# A nanobody against a Microbacteriaceae peptidoglycan-binding protein

Let's begin with a tyrosine. It sits on a helix near the end of our target, a peptidoglycan-binding protein from Microbacteriaceae, with a tryptophan one turn away and a nanobody modelled against both. Every structure here is computed, and every verdict rests on a prediction about the interface, with no affinity measured.

Here is the target: MPASSSSDAEDASEQEAEASSGVGQPISGSITPLNDERRGNAELIISVGKDLGVSDYGIVIALATAMQESSLRNLDWGDRDSLGLFQQRPSSGWGSGEQIMDRSYATRVFFGGPSNPNAGKTKGLLDISGWESMALTVAAQKVQISGHPTAYAKWEASAWSWLYELT

And here is our starting nanobody: QVQLVESGGGLVQAGGSLRLSCAASGFTSGIESSAWFRRAPGKEREFVAAIYWSNGRTFYTDSVKGRFTISRDHAKNTVSLQMNSLRPEDTAVYYCATRASGELKTYWGQGTRVTVSA

Folding the sequences together gives this model.
């Protein structure tokens, strides 16, 4: 029997993400397929990234982050006042609830950069110095400042698969 | 026009090795990333491995980690998949895929068949 990674549920993934290691290490994981809802949201994230000129890696970071945060769903609920694809909080300055529920707004704020509609209040991926050289989970954590700093890594291989399949 | 041509498939006994190669031509901008996918009989196409061309970072599905290695060669404009310790469940048509900088789409090759006998 090959050493099996669980192809299961996000629950098992959270326990394994703590072992994630440094920049540039090969990443593996089960590939999670997308249902219609999550596919549409992934397509929107990819489209925004391409509009902003974000590299494939940056888009992969966004996809992995959204999957970790919301299961790629535009949730109108979450921990505390978190909302949307990236579980951004109005109380942390990410925008109004209405803005954050706009998938394009939330995604543009996640990416940040010169076109960040929330410039001056929050930093996005493009605002993190050296992000292209960081491991995905490190870059995602610097944007999200979550309680689970290594949890994003388990979605990296899936995010590559989604990018290739949806474009 | 963009073309991706896979080669290196064939019949091999379980435990054996094969090396797949994918020659890319016709890109007007640089290659940003490449991947291998596979389609087993009766199944959906699935991700196997990817590589980001600028820094060489690699990504694998769990079932192939430690056995398969993706690599790229800038001079030959090729991406390769070294497949070791092959198992019957690795039997599939393997597809090369590539994404160029600044483009919105993925380009796919025609596929090369790998059969692993027990």
């Amino acid at each position: 029997m090959p050493a099996s990674s669980s192809s299961d549920a996000e629950d098992a993934s959270e326990q394994e993400a703590e072992a994630s290691s440094g920049v540039g290490q090969p990443i593996s994981g089960s590939i999670t397929p997308l249902n219609d809802e999550r596919r549409g949201n992934a397509e929107l994230i990819i489209s925004v990234g391409k509009d902003l000129g974000v590299s494939d890696y940056g888009i992969v970071i966004a996809l992995a982050t959204a999957m970790q945060e919301s299961s790629l769903r535009n949730l109108d609920w979450g921990d505390r006042d978190s909302l949307g694809l990236f579980q951004q909080r109005p109380s942390s300055g990410w925008g109004s609830g209405e803005q954050i529920m706009d998938r394009s707004y939330a995604t543009r704020v996640f990416f940040g950069g010169p076109s960040n509609p929330n410039a001056g209040k929050t930093k996005g991926l493009l605002d993190i110095s050296g992000w292209e050289s960081m491991a995905l989970t490190v870059a995602a954590q610097k944007v999200q400042i979550s309680g689970h700093p290594t949890a994003y890594a388990k979605w990296e291989a899936s995010a590559w698969s989604w990018l290739y399949e949806l474009t | 026009q963009v073309q991706l041509v896979e080669s290196g498939g064939g019949l091999v006994q379980a435990g054996g090795s094969l090396r797949l190669s994918c020659a890319a031509s016709g890109f007007t901008s640089g290659i940003e990333s490449s991947a291998w996918f596979r389609r087993a009989p009766g199944k959906e196409r699935e991700f196997v491995a990817a590589i980001y061309w600028s820094n060489g970072r690699t990504f694998y599905t769990d079932s192939v980690k430690g056995r398969f290695t993706i690599s790229r060669d800038h001079a030959k404009n090729t991406v390769s998949l070294q497949m070791n310790s092959l198992r019957p469940e690795d039997t599939a048509v393997y597809y090369c895929a590539t994404r160029a900088s600044g483009e919105l789409k993925t380009y796919w090759g025609q596929g090369t068949r790998v059969t692993v006998s027990a």

Numbering sequentially along each chain, our tyrosine is target Y164, and binder S33, A35, F37, A97, R99 and T106 surround it. The tryptophan, target W160, meets binder S33, F47, A50, Y52 and F59. Around them, target D56, E156 and E165 each pair with a binder arginine.

## R57S+A97E

Against the starting design, R57S+A97E loses heavily on predicted affinity. In CDR2, binder R57 forms a salt bridge with target E156 and a hydrogen bond with target Y57, and serine has far less reach. In CDR3, glutamate brings bulk and charge where A97 rests against target Y164. Either could hurt, but the mutant cannot be placed reliably, so that is inference.

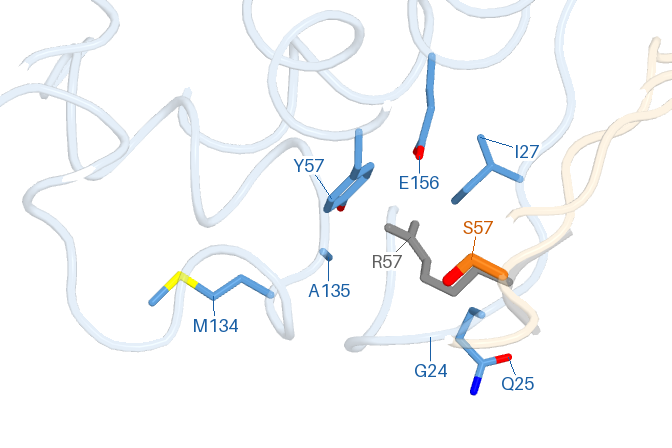
R57S, overlaid on the earlier pose near target Y57 and E156, with the old side chain gray, the new one orange and target residues blue. Throughout, dashed lines are the polar contacts of just the one model drawn; the text follows the consensus of the predictions, so the two can differ.

## S33P+R99F

For S33P+R99F, the affinity prediction is a steep decline from the start. Binder S33, in CDR1, hydrogen-bonds to target D56 and Y164, while R99, in CDR3, forms a salt bridge with that same aspartate. We have no dependable new structure, but proline lacks a hydroxyl and a backbone NH, and phenylalanine has no charge, so this polar network plausibly unravels.

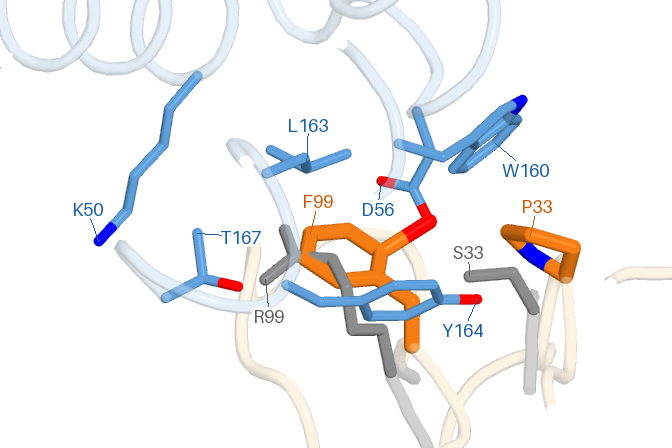
S33P+R99F near target D56, W160 and Y164.

## A35W+R57V

With A35W+R57V, the modelled complex seems much more loosely bound, and its geometry is uncertain. Binder A35, in CDR1, lies against target Y164, where a tryptophan may not fit. Valine, meanwhile, cannot reproduce binder R57's polar bonds. We cannot separate the two effects.

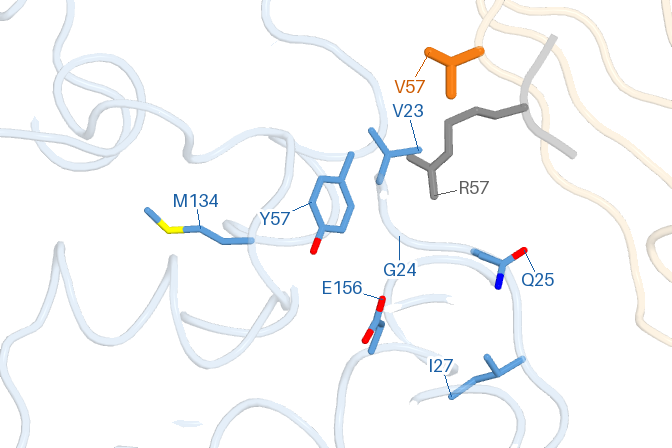
R57V near target G24, Y57 and E156.

## S33W+A50K

For S33W+A50K, predicted binding deteriorates sharply. A large ring replaces the binder serine that bonds to target D56 and Y164, and a long, charged chain replaces the CDR2 alanine touching target W160. Crowding is a reasonable guess, though no trustworthy arrangement emerges to confirm it.

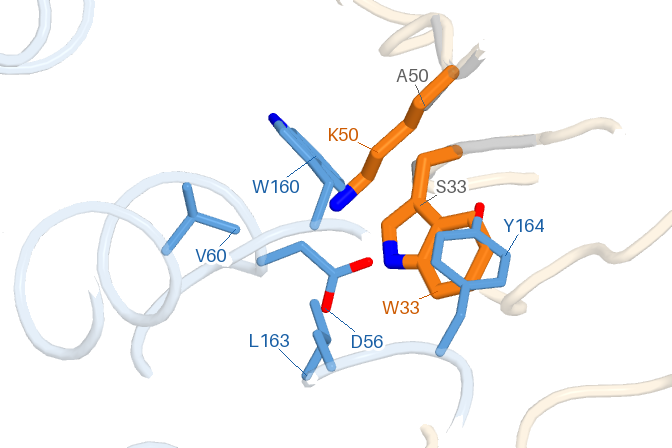
S33W+A50K, overlaid on the earlier pose near target D56, W160 and Y164.

## E32H+T98L

With E32H+T98L installed, we expect a far inferior binder. In CDR1, E32 touches target S55 and hydrogen-bonds to the backbone of target D56, while T98, in CDR3, only grazes target Y164. You might think that removing an acid next to another acid would help. Yet this mutant has no reliable placement, and the old contacts don't explain so large a loss.

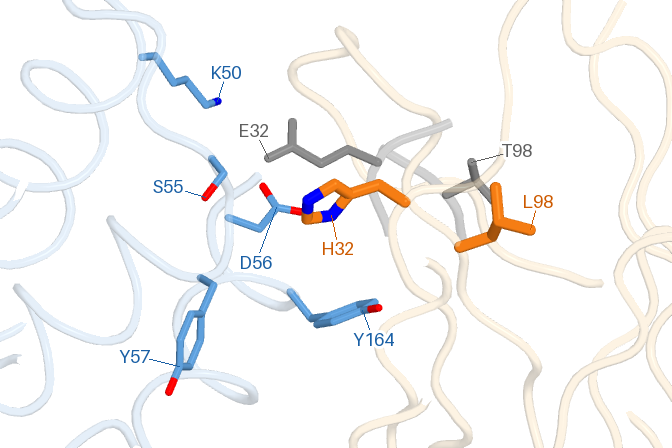
E32H+T98L near target S55, D56 and Y164.

## F59Y+T106F

F59Y+T106F comes out with much lower predicted affinity than the start. In CDR2, tyrosine adds a hydroxyl to a ring lying against target I27, E156 and W160. In CDR3, phenylalanine removes the hydroxyl of T106, which bonds to target T167 and the backbone of target Y164. Losing those bonds may matter, but the new contacts are uncertain. The start remains the best design so far.

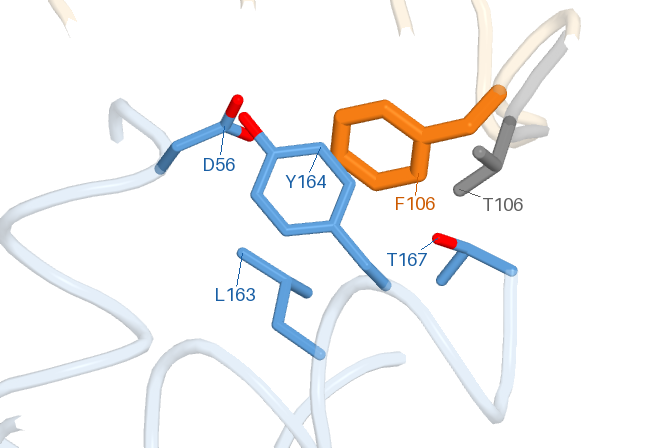
T106F near target Y164 and T167.

## S34N+Y52I

Against the best design so far, S34N+Y52I wins on predicted affinity. Binder position 34, in CDR1, bonds to target Y164 through its backbone, and asparagine preserves that. In CDR2, isoleucine keeps the old tyrosine's contact with target W160 but drops target Y57, and binder S33 also loses its contact with W160. A compact hydrophobic group may suit this spot, though the contacts don't explain the gain. We carry both mutations forward.

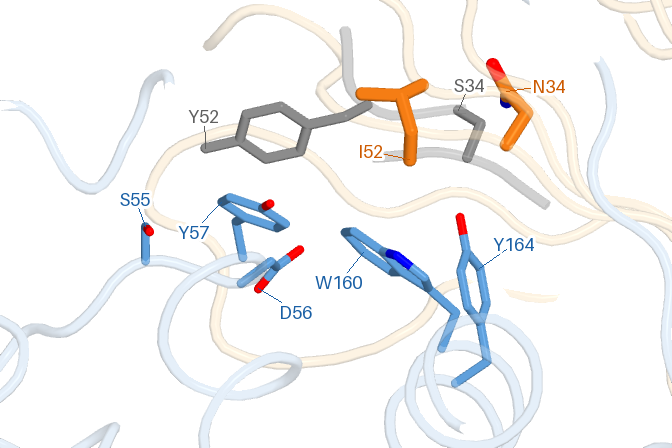
S34N+Y52I near target Y57, W160 and Y164.

## T58N+S101W

For T58N+S101W, the affinity prediction is an improvement over the best design so far. In CDR3, S101 has no lasting contact, whereas tryptophan reaches target S55. In CDR2, position 58 gives up its backbone hydrogen bond to target I27.

The binder also shifts: its E32 gains a salt bridge with target K50, while its R57 loses the one with target E156. The new contacts may outweigh the old, but neither mutation can take the credit alone. Both join S34N+Y52I in the best design so far.

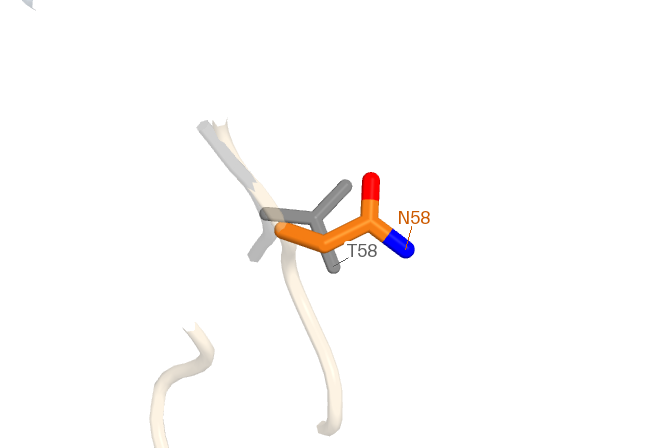
T58N, with the old binder overlaid on the new pose and no target residue near enough to draw.

## A50F+T106W

With A50F+T106W, the modelled complex seems more loosely bound. The binder sits differently, and its new phenylalanine touches target I27 and Y164 as well as W160. Tryptophan at binder position 106 still meets Y164 but loses threonine's hydrogen bonds to that residue's backbone and to target T167. Extra bulk apparently doesn't make up for the lost bonds and altered fit, and we keep neither mutation.

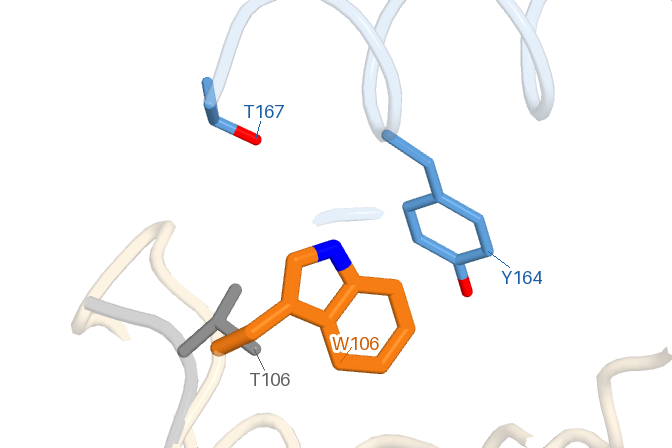
T106W near target Y164 and T167, with the old binder overlaid on the new pose.

## N34S+L104K

For N34S+L104K, predicted binding stays about the same. Back at serine, binder position 34 retains its backbone bond to target Y164. In CDR3, lysine keeps leucine's contact with target K50 and adds a salt bridge to target D56 and a hydrogen bond to the backbone of target V54. But binder E32 loses its bridge to K50, so perhaps the changes cancel. The best design so far stands.

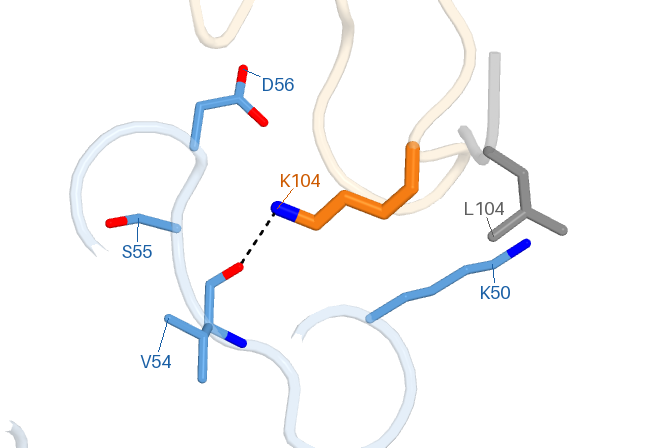
L104K near target K50, V54 and D56.

## S33R+A50V

With S33R+A50V installed, we expect a much poorer binder. Binder S33 nestles among target D56, W160 and Y164, and binder A50 also touches W160. Arginine might look like a partner for the aspartate, but both replacements need more room, which may be lacking. The model offers no credible arrangement to check.

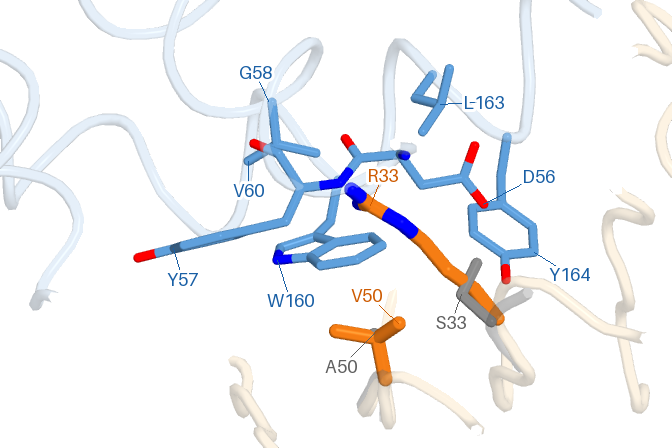
S33R+A50V, overlaid on the earlier pose near target D56, W160 and Y164.

## E32N+F59Y

E32N+F59Y has a predicted affinity similar to that of the best design so far. Asparagine gives up the salt bridge to target K50 but also removes the like charge beside target D56, while keeping the bond to its backbone. Tyrosine at binder position 59 holds on to target E156 and W160 and trades target Y57 for I27 as the binder shifts. It looks like an even exchange, and neither mutation is retained.

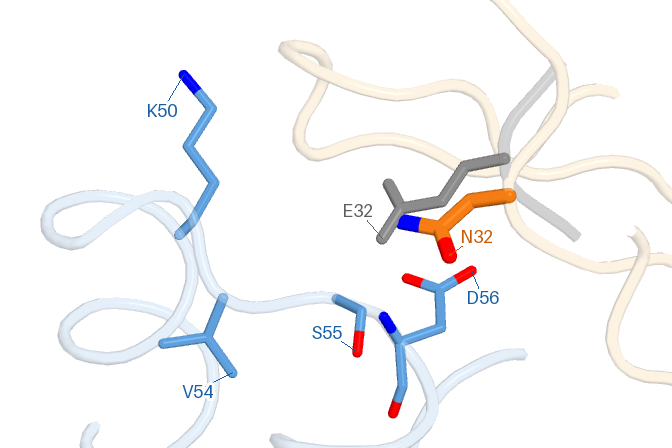
E32N near target K50, S55 and D56.

## E32Y+L104F

Against the best design so far, E32Y+L104F loses on predicted affinity. The new tyrosine reaches target W160 and the backbone of target Y57, giving up the bridge to target K50. Phenylalanine keeps leucine's contact with K50 and adds target I59. However, the binder moves, and its S33 lets go of target D56 and W160, which may cost more than the rings provide.

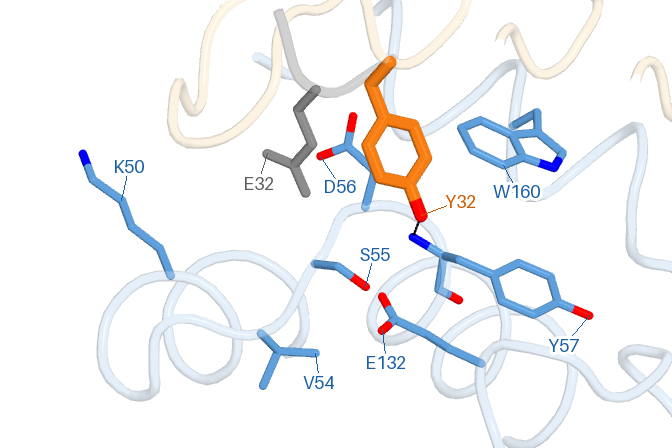
E32Y near target K50, D56, Y57 and W160.

## E32N+A97V

For E32N+A97V, the affinity prediction is a decline. Asparagine bonds to target D56 but lacks the bridge to target K50, and valine touches target Y164 as alanine does. Again the binder shifts, and its S33 loses target D56 and W160. Since E32N ties when paired with F59Y, we might suspect valine's bulk, though no mutant isolates it.

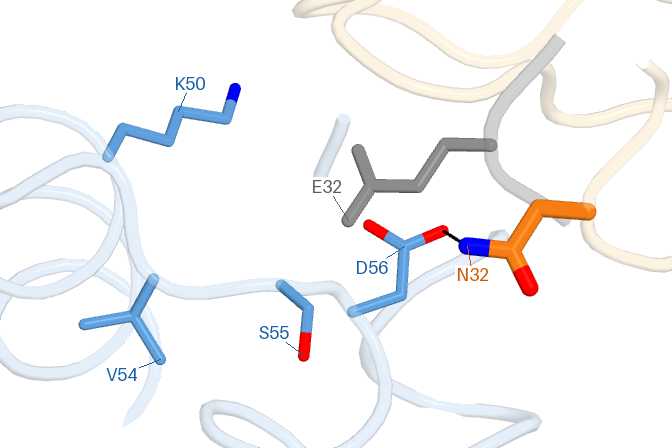
E32N beside target K50, V54, S55 and D56.

## S29N+E32Y

With S29N+E32Y, the modelled complex seems far more loosely bound. Binder position 29, in CDR1, makes no persistent contact before or after. Tyrosine lies against target D56 and W160 without glutamate's salt bridge or hydrogen bond, and binder S33 again loses its hold on both residues. The ring may displace its neighbor, though the contacts don't fully explain why this loss exceeds that of E32Y+L104F.

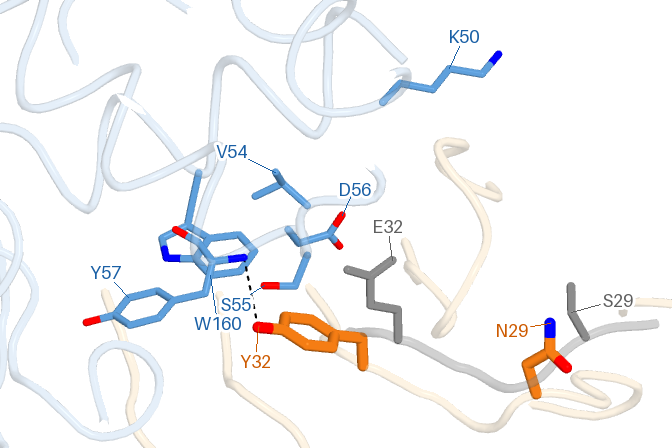
S29N+E32Y near target K50, D56 and W160.

## S34N+Y52I+T58N+S101W

So our best design overall carries S34N+Y52I+T58N+S101W. It is predicted to bind far better than the start, with a confidently modelled interface.

Here is its sequence: QVQLVESGGGLVQAGGSLRLSCAASGFTSGIESNAWFRRAPGKEREFVAAIIWSNGRNFYTDSVKGRFTISRDHAKNTVSLQMNSLRPEDTAVYYCATRAWGELKTYWGQGTRVTVSA

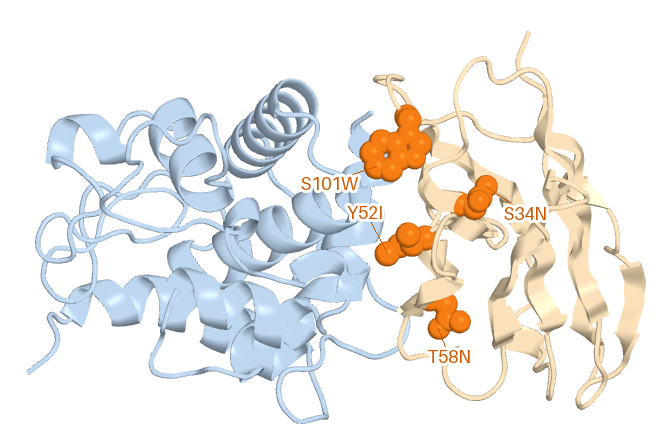
The whole final complex, with the target pale blue, the binder pale orange and the side chains of S34N+Y52I+T58N+S101W as orange spheres.

What does this target want? Because the mutations come in pairs, our answer for any one position is an inference. Around target Y164 and W160, the predictions favor small binder residues at 35, 50 and 97, framed by aromatic rings at 37, 47 and 59. They favor short hydroxyl side chains at binder positions 33 and 106, and the best design keeps arginines at 99 and 45 to meet target D56 and E165.

They also favor a compact isoleucine at binder position 52 and a tryptophan at 101, each with its accompanying asparagine mutation. Binder position 104 can accommodate leucine or lysine, and position 32 glutamate or, in one pairing, asparagine. What the predictions tell us to avoid is a ring at binder position 32 or 106, extra bulk at the small positions facing target W160 and Y164, and changes that pull binder S33 away from target D56.